Designing a minibinder for a YheU family protein

The target is a YheU family protein from Magnetococcales, or possibly one domain of it. Its binding site combines a nonpolar patch, formed by the N-terminal segment and nearby strands, with an acidic helix and a loop bearing a tryptophan.

Target sequence: MIVVPADRLSPDALQSVIEDFITVQMPEDWSAEEPIATRAEQVKTMINKGLIEIRFDPQTQACGLFEKEKN

The starting binder, with 93 residues and three helices: MKSILEKLVEKIVKAFAEVKEDASELVKKILELIPNSNNPHNDAIIDLVVEYIEIISNFKKRVKKVAKLVKKNGGSGGKLKILKKLFRKLKKR

Computed backbone of the complex, before any changes:
Amino acid sequence: MIVVPADRLSPDALQSVIEDFITVQMPEDWSAEEPIATRAEQVKTMINKGLIEIRFDPQTQACGLFEKEKN
Amino acid sequence: MKSILEKLVEKIVKAFAEVKEDASELVKKILELIPNSNNPHNDAIIDLVVEYIEIISNFKKRVKKVAKLVKKNGGSGGKLKILKKLFRKLKKR
């Protein structure tokens, strides 16, 4: 997998990756956009702290959020 | 006669094929560069990966905008179902 630096993505692209992660863990609800946006800010904070990172798999074209390995 | 909302949904469905083709070409370029690179995280590879993510996210944003318009104007569940299907096809893990 390829680590994608979050600061290389536009704000809209970063938001899209984060929202895909959030919506996999809960049902899609187009009218509940406000709770998704709040949770997305929490995830952005975790990325900025280096707790999670964006990875891309060119074989499957999967893009997701992963915990950084400790140590 | 088709409504404005039907025309917007049809445009999105048509554009989906173009987005998939553009995205597939980027993946082809990425896969060609990885075997010839000492570092798979070099700038050329990262630039192509970023471009792929940007194209996909931009199209998902467009799908969301049309879906909000369909919902706001009392659109049928059929149009929303089409748009949700396209959105799910773009969501890869």
């Amino acid at each position: 997998m390829i680590v994608v630096p979050a600061d290389r993505l536009s704000p809209d692209a970063l938001q899209s990756v984060i929202e895909d992660f959030i919506t996999v863990q809960m049902p899609e609800d187009w009218s509940a956009e406000e709770p998704i946006a709040t949770r997305a800010e929490q995830v952005k904070t975790m990325i900025n702290k280096g707790l999670i990172e964006i990875r891309f798999d060119p074989q499957t074209q999967a893009c997701g959020l992963f915990e950084k390995e400790k140590n | 006669m088709k409504s404005i909302l039907e025309k917007l949904v049809e445009k999105i469905v048509k554009a989906f094929a173009e987005v998939k083709e553009d995205a597939s070409e980027l993946v082809k370029k990425i896969l060609e560069l990885i075997p010839n690179s000492n570092n798979p995280h070099n700038d050329a590879i990262i630039d192509l990966v970023v471009e792929y993510i940007e194209i996909i996210s931009n199209f998902k944003k467009r799908v969301k905008k049309v879906a909000k318009l369909v919902k706001k104007n009392g659109g049928s569940g059929g149009k929303l179902k089409i748009l949700k299907k396209l959105f799910r096809k773009l969501k890869k893990r």

The binder's first helix rests against the target's Pro58 and Gln61, its second runs across the site from Arg8 to Trp30, and its third helix and tail meet the region around Val24 and Trp30. All structures and changes in binding here come from computation, not experiment. Each candidate adds mutations to the parent, the best design so far.

1. M1S+V50I+F87H. In the starting binder, Met1 has no lasting contact, Val50 sits against the target's Arg8 and Leu9, and Phe87 against its Trp30. The combination is expected to enhance affinity and becomes the parent. Ile50 keeps the same neighbors, while His87 stays on Trp30 and adds a hydrogen bond to target Glu28. Fuller packing and a polar partner for the acidic loop may both help.

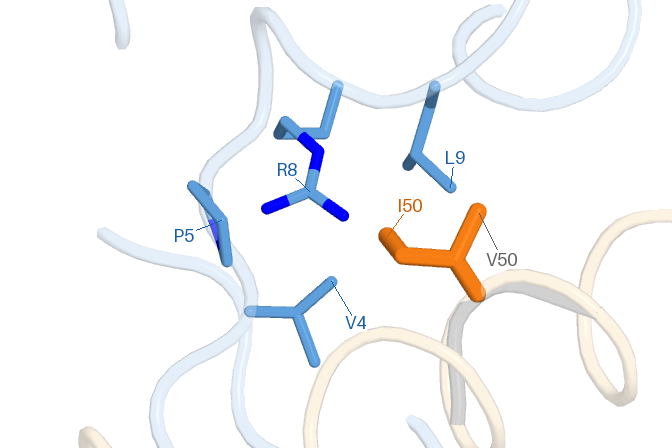
V50I, with the old side chain gray, the new one orange, and target Val4, Pro5, Arg8 and Leu9 blue. Only one of the repeated predictions is pictured each time, with dashes for its possible hydrogen bonds; the description keeps to bonds found in a majority of the models.

2. K64E+K68R. On the second helix, Lys64 pairs with target Glu19 and leans on Trp30, while Lys68 pairs with target Glu33. The change is predicted to be neutral, so the parent stays. Glu64 loses the salt bridge but still touches Trp30, and Arg68 preserves the Glu33 pairing. The link to Glu19 appears dispensable in this setting.

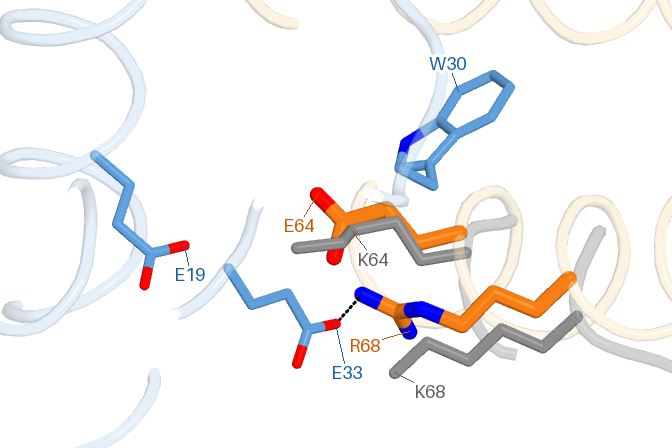
K64E+K68R beside target Glu19, Trp30 and Glu33.

3. I30F+K71W+R93I. Binder Ile30 touches target Pro58, Lys71 grazes target Ser31, and the terminal Arg93 hydrogen-bonds to target Gln61 and the Cys63 backbone. A large predicted loss follows. None of the new residues holds a steady contact, suggesting that nonpolar bulk is of little use without a surface that fits it.

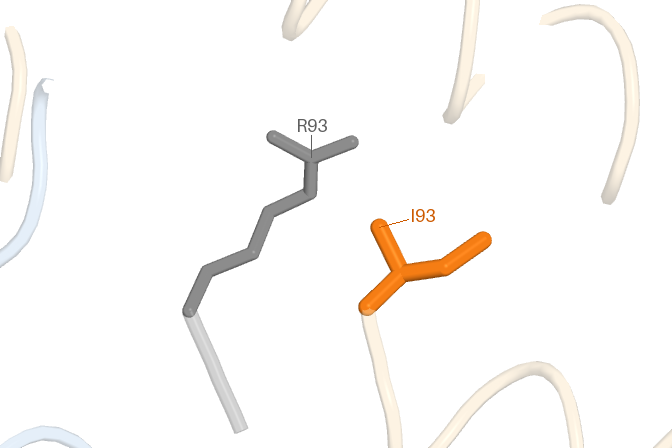
R93I, with the old binder overlaid on the new pose and no target residue near enough to draw.

4. L31D+H87N+K91H. Binder Leu31 rests on target Pro58, and His87 on target Glu28 and Trp30. In the tail, Lys91 touches the target's Asp20, hydrogen-bonds to Thr23 and the Met26 backbone, and pairs with Glu28. This candidate is predicted to destabilize the complex greatly. Asp31 and His91 only skim the target, and Asn87 retains just Trp30. A charge beside proline and the loss of partners for Glu28 are both plausible costs.

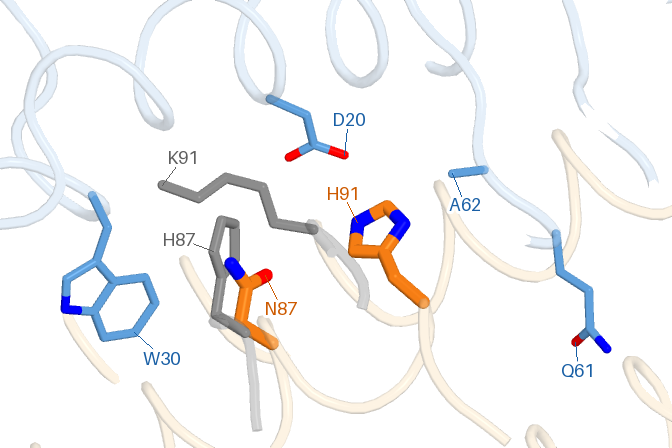
H87N+K91H near target Asp20, Trp30, Gln61 and Ala62, with the old binder overlaid on the new pose.

5. I46V+K61N. Along the second helix, Ile46 contacts target Pro5 and Lys61 forms a salt bridge with target Asp12. The pair is expected to reduce affinity. Val46 still reaches Pro5, but the shorter, uncharged Asn61 scarcely meets Asp12, making the missing bridge the likelier cause.

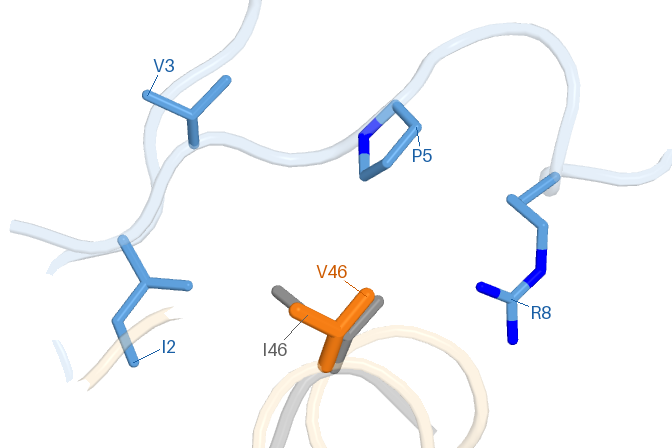
I46V among target Ile2, Val3, Pro5 and Arg8.

6. D47E+K64M. The binder's Asp47 pairs with target Arg8, and its Lys64 contacts target Glu19 and Trp30. These mutations are predicted to diminish binding. Glu47 keeps the charge yet loses the bridge, while Met64 holds only Trp30. Since candidate 2 tolerates losing Glu19, suspicion falls on the longer acid at position 47.

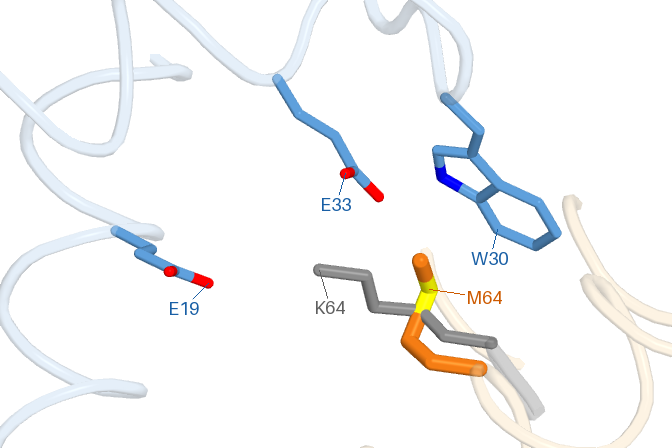
K64M with target Glu19, Trp30 and Glu33.

7. I46S+K91H. Binder Ile46 covers target Pro5, and Lys91 links the target's Thr23, Met26 and Glu28. The result is a predicted loss. Ser46 leaves Pro5, and His91 lies against target Asp20 and Val24 without lysine's polar bonds. Both replacements may be too short, and histidine is also usually uncharged.

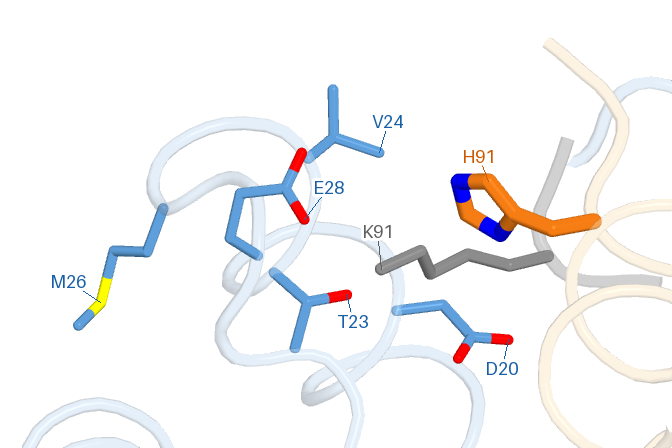
K91H near target Asp20, Thr23, Val24, Met26 and Glu28.

8. Y52F+S57D. Midway along the second helix, Tyr52 touches target Phe56 and hydrogen-bonds to Gln61, while Ser57 sits against target Ala13. Together the changes are predicted to be deleterious. Phe52 keeps its packing but lacks the bonding hydroxyl. Asp57 gains a hydrogen bond to target Ser16 as binder Lys60 loses its own, and the added negative charge may suit this acidic helix poorly.

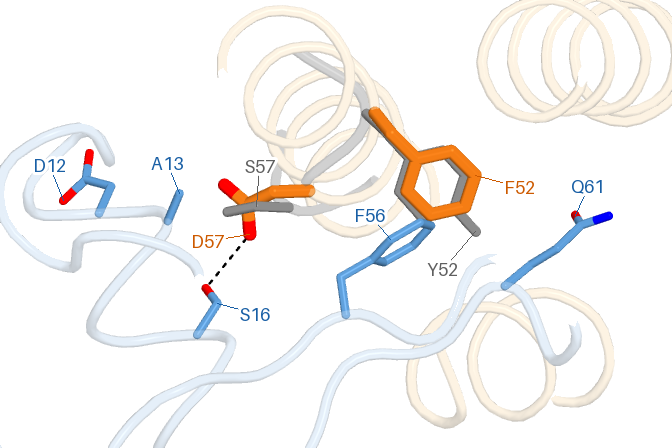
Y52F+S57D with target Asp12, Ala13, Ser16, Phe56 and Gln61.

9. D43E+G77P. Neither Asp43 in the binder's second helix nor Gly77 in its third has a lasting target contact. This candidate is predicted to boost binding and becomes the parent. Glu43 forms a salt bridge with target Arg8, probably thanks to its extra methylene. Pro77 stays off the interface, though it could contribute by stiffening the binder.

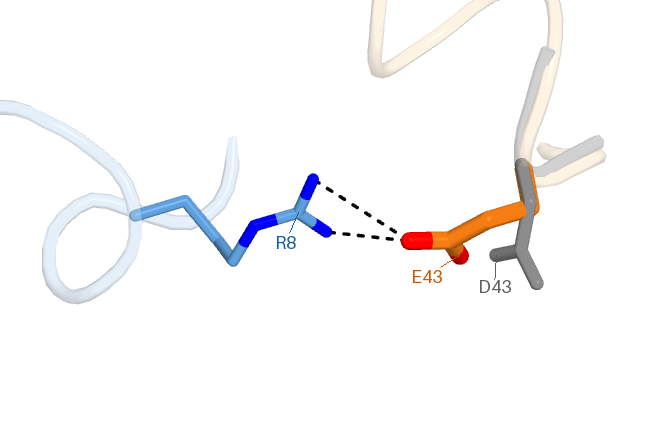
D43E beside target Arg8.

10. K68S+K84Q+R93Y. In the new parent, Lys68 pairs with target Glu33, Lys84 lies along target Glu28, Asp29 and Trp30, and Arg93 rests on target Phe21 and Val24. The mutations are expected to reduce affinity sharply. Ser68 loses contact, Gln84 keeps only Trp30, and Tyr93 hardly touches the target. Removing so much positive charge probably weakens attraction to the acidic surface.

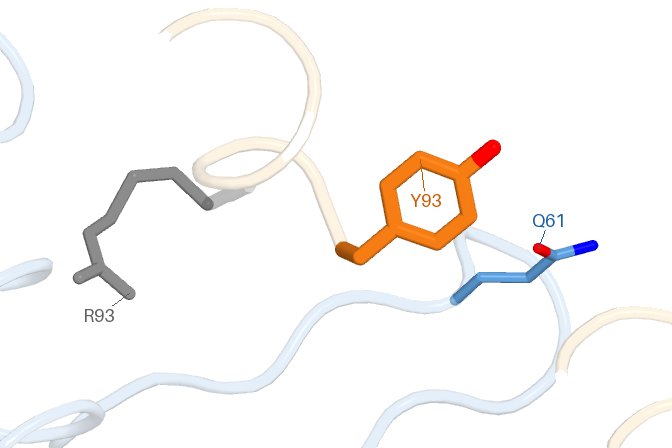
R93Y near target Gln61, with the old binder overlaid on the new pose.

11. K64P+R88A+K92R. Binder Lys64 now contacts target Glu19, Glu33 and Trp30. Arg88, on the third helix, pairs with target Glu28 and hydrogen-bonds to the Val24 and Met26 backbone, while the tail's Lys92 merely brushes the target. The predicted loss is large. Pro64 and Ala88 make no steady contact, and Arg92 remains peripheral. Proline likely disturbs the second helix, and alanine cannot replace arginine's bonds.

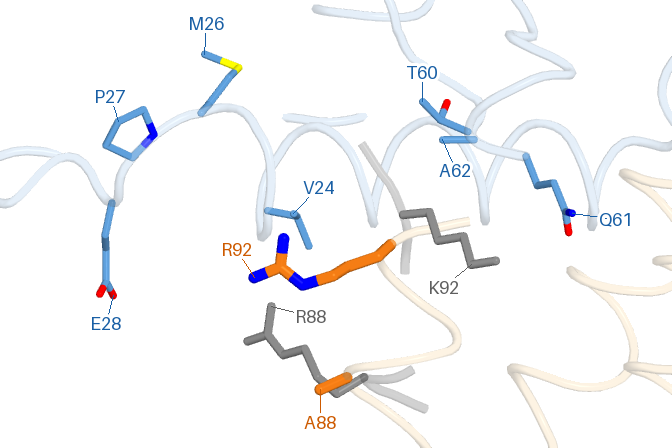
R88A+K92R with target residues including Val24, Met26, Glu28 and Ala62.

12. I34V+D47N. Binder Ile34 lightly touches target Ile2 and Pro58, and Asp47 pairs with target Arg8. This pair is predicted to destabilize the complex. Val34 stays marginal, while Asn47 trades the salt bridge for a hydrogen bond. Taken with candidate 6, this suggests that both charge and length matter at position 47.

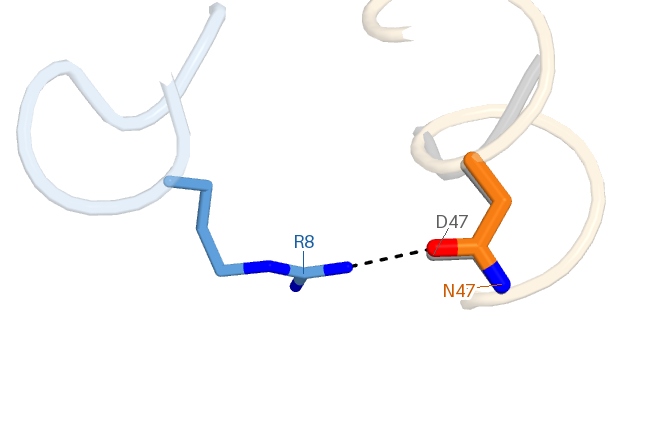
D47N next to target Arg8.

13. H41Q+K79L+K91R. The binder's loop residue His41 touches target Val3, Lys79 has no steady partner, and Lys91 engages target Asp20, Thr23 and Glu28. The set is predicted to be deleterious. Gln41 adds contact with target Ile2 and a bond to the Val3 backbone, and Leu79 stays clear. Arg91 loses Glu28 and the Thr23 backbone bond, which may outweigh those additions.

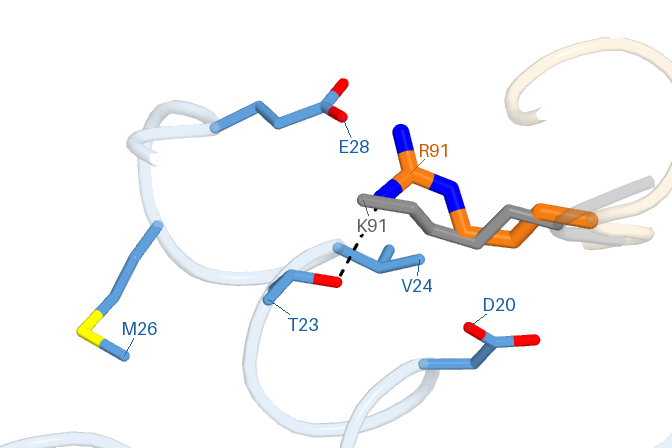
K91R among target Asp20, Thr23, Val24, Met26 and Glu28.

14. E54D+R88A. Binder Glu54 hydrogen-bonds to the side chain and backbone of target Ser10, while Arg88 holds the target's Val24, Met26 and Glu28. The changes are predicted to diminish binding markedly. Asp54 scarcely reaches Ser10 and Ala88 lets go of the loop, so shortening seems to loosen separate parts of the interface at once.

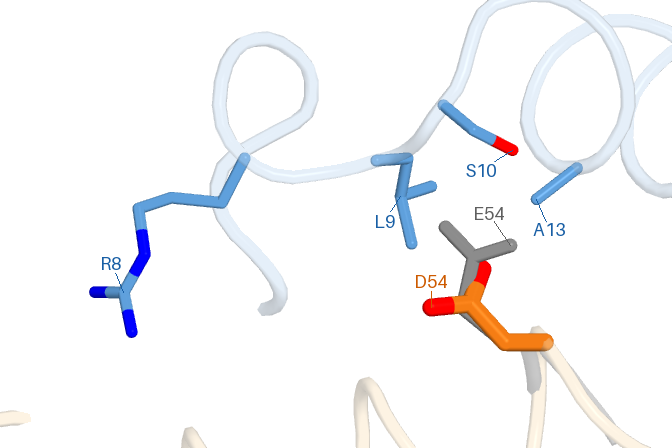
E54D with target Arg8, Leu9, Ser10 and Ala13.

15. I50V+R88H. Binder Ile50 sits on target Arg8 and Leu9, and Arg88 bonds to the target's Glu28 and nearby backbone. The outcome is a predicted loss. Val50 retains its neighbors with less bulk. His88 hydrogen-bonds to Glu28 but lacks the salt bridge and backbone bonds, probably for want of arginine's charge and reach.

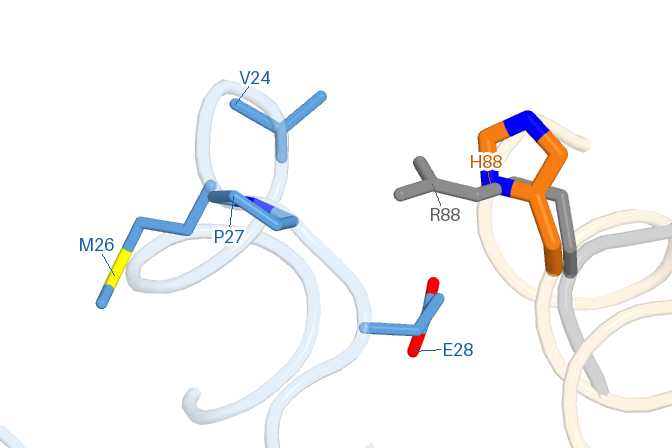
R88H beside target Val24, Met26, Pro27 and Glu28.

16. E54D+S57T+K91R. Binder Glu54 bonds to target Ser10, Ser57 touches target Ala13, and Lys91 links target Thr23 and Glu28. This combination is predicted to be strongly deleterious. Thr57 spreads onto target Asp12 and Ser16, but Asp54 again loses its Ser10 bonds and Arg91 again misses Glu28. Preserving charge is apparently not enough when the geometry changes.

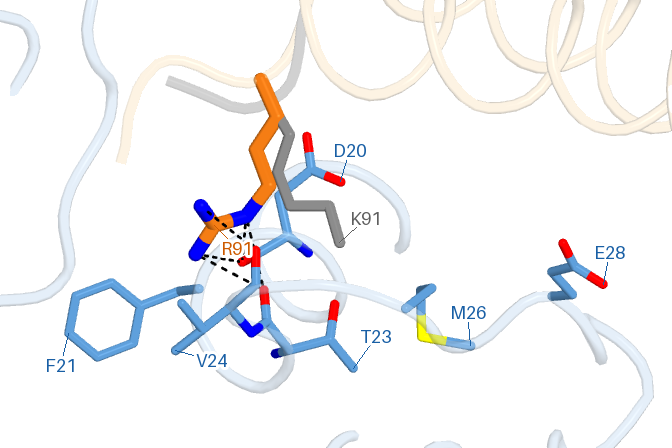
K91R with target Asp20, Phe21, Thr23, Val24, Met26 and Glu28.

17. I50Q+K84H+K91R. Binder Ile50 contacts target Arg8 and Leu9, Lys84 lines the target's Glu28 to Trp30 stretch, and Lys91 bonds to target Thr23 and Glu28. The candidate is expected to reduce affinity greatly. Gln50 bonds to the Arg8 backbone but leaves Leu9, His84 keeps only Trp30, and Arg91 touches the target without polar bonds. Lost nonpolar packing and a looser hold on the loop may add up.

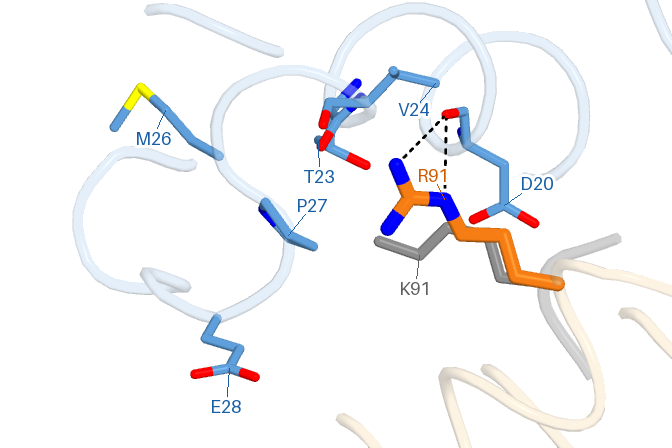
K91R near target Asp20, Thr23, Val24, Met26, Pro27 and Glu28.

The best design is candidate 9, which carries M1S+D43E+V50I+G77P+F87H. It shows a large predicted gain over the start, and its interface is modelled with confidence.

Final sequence: SKSILEKLVEKIVKAFAEVKEDASELVKKILELIPNSNNPHNEAIIDLVIEYIEIISNFKKRVKKVAKLVKKNGGSPGKLKILKKLHRKLKKR

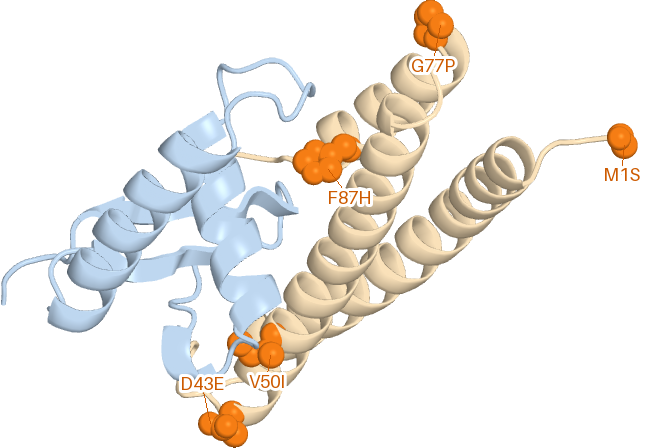
The final complex, with the target pale blue, the binder pale orange and side chains that differ from the start as orange spheres.

Because the mutations come in groups, preferences at single positions are inferences. The predictions favor a second helix that lays nonpolar side chains on the target's N-terminal segment and strands, through binder Ile46, Val49, Ile50, Tyr52 and Ile53, with Ile30 and Leu31 of the first helix covering target Pro58. Beside this patch they favor acids of the appropriate length: binder Glu43 and Asp47 for target Arg8, and Glu54 for target Ser10.

Facing the acidic helix and loop, the predictions favor long, positive side chains. Binder Lys60, Lys61 and Lys68 meet target Asp20, Asp12 and Glu33, respectively. Binder Lys84 and the polar ring of His87 lie against target Glu28 and Trp30, while Arg88 and Lys91 reach both Glu28 and the nearby target backbone.

The predictions argue against shortening or neutralizing most of these charged residues, putting polar groups at binder positions 31, 46 or 50, placing proline within the second helix, or replacing the terminal arginine with a hydrophobic residue. Even conservative swaps such as D47E, E54D and K91R deserve caution, since each keeps its charge but loses modelled bonds to the target.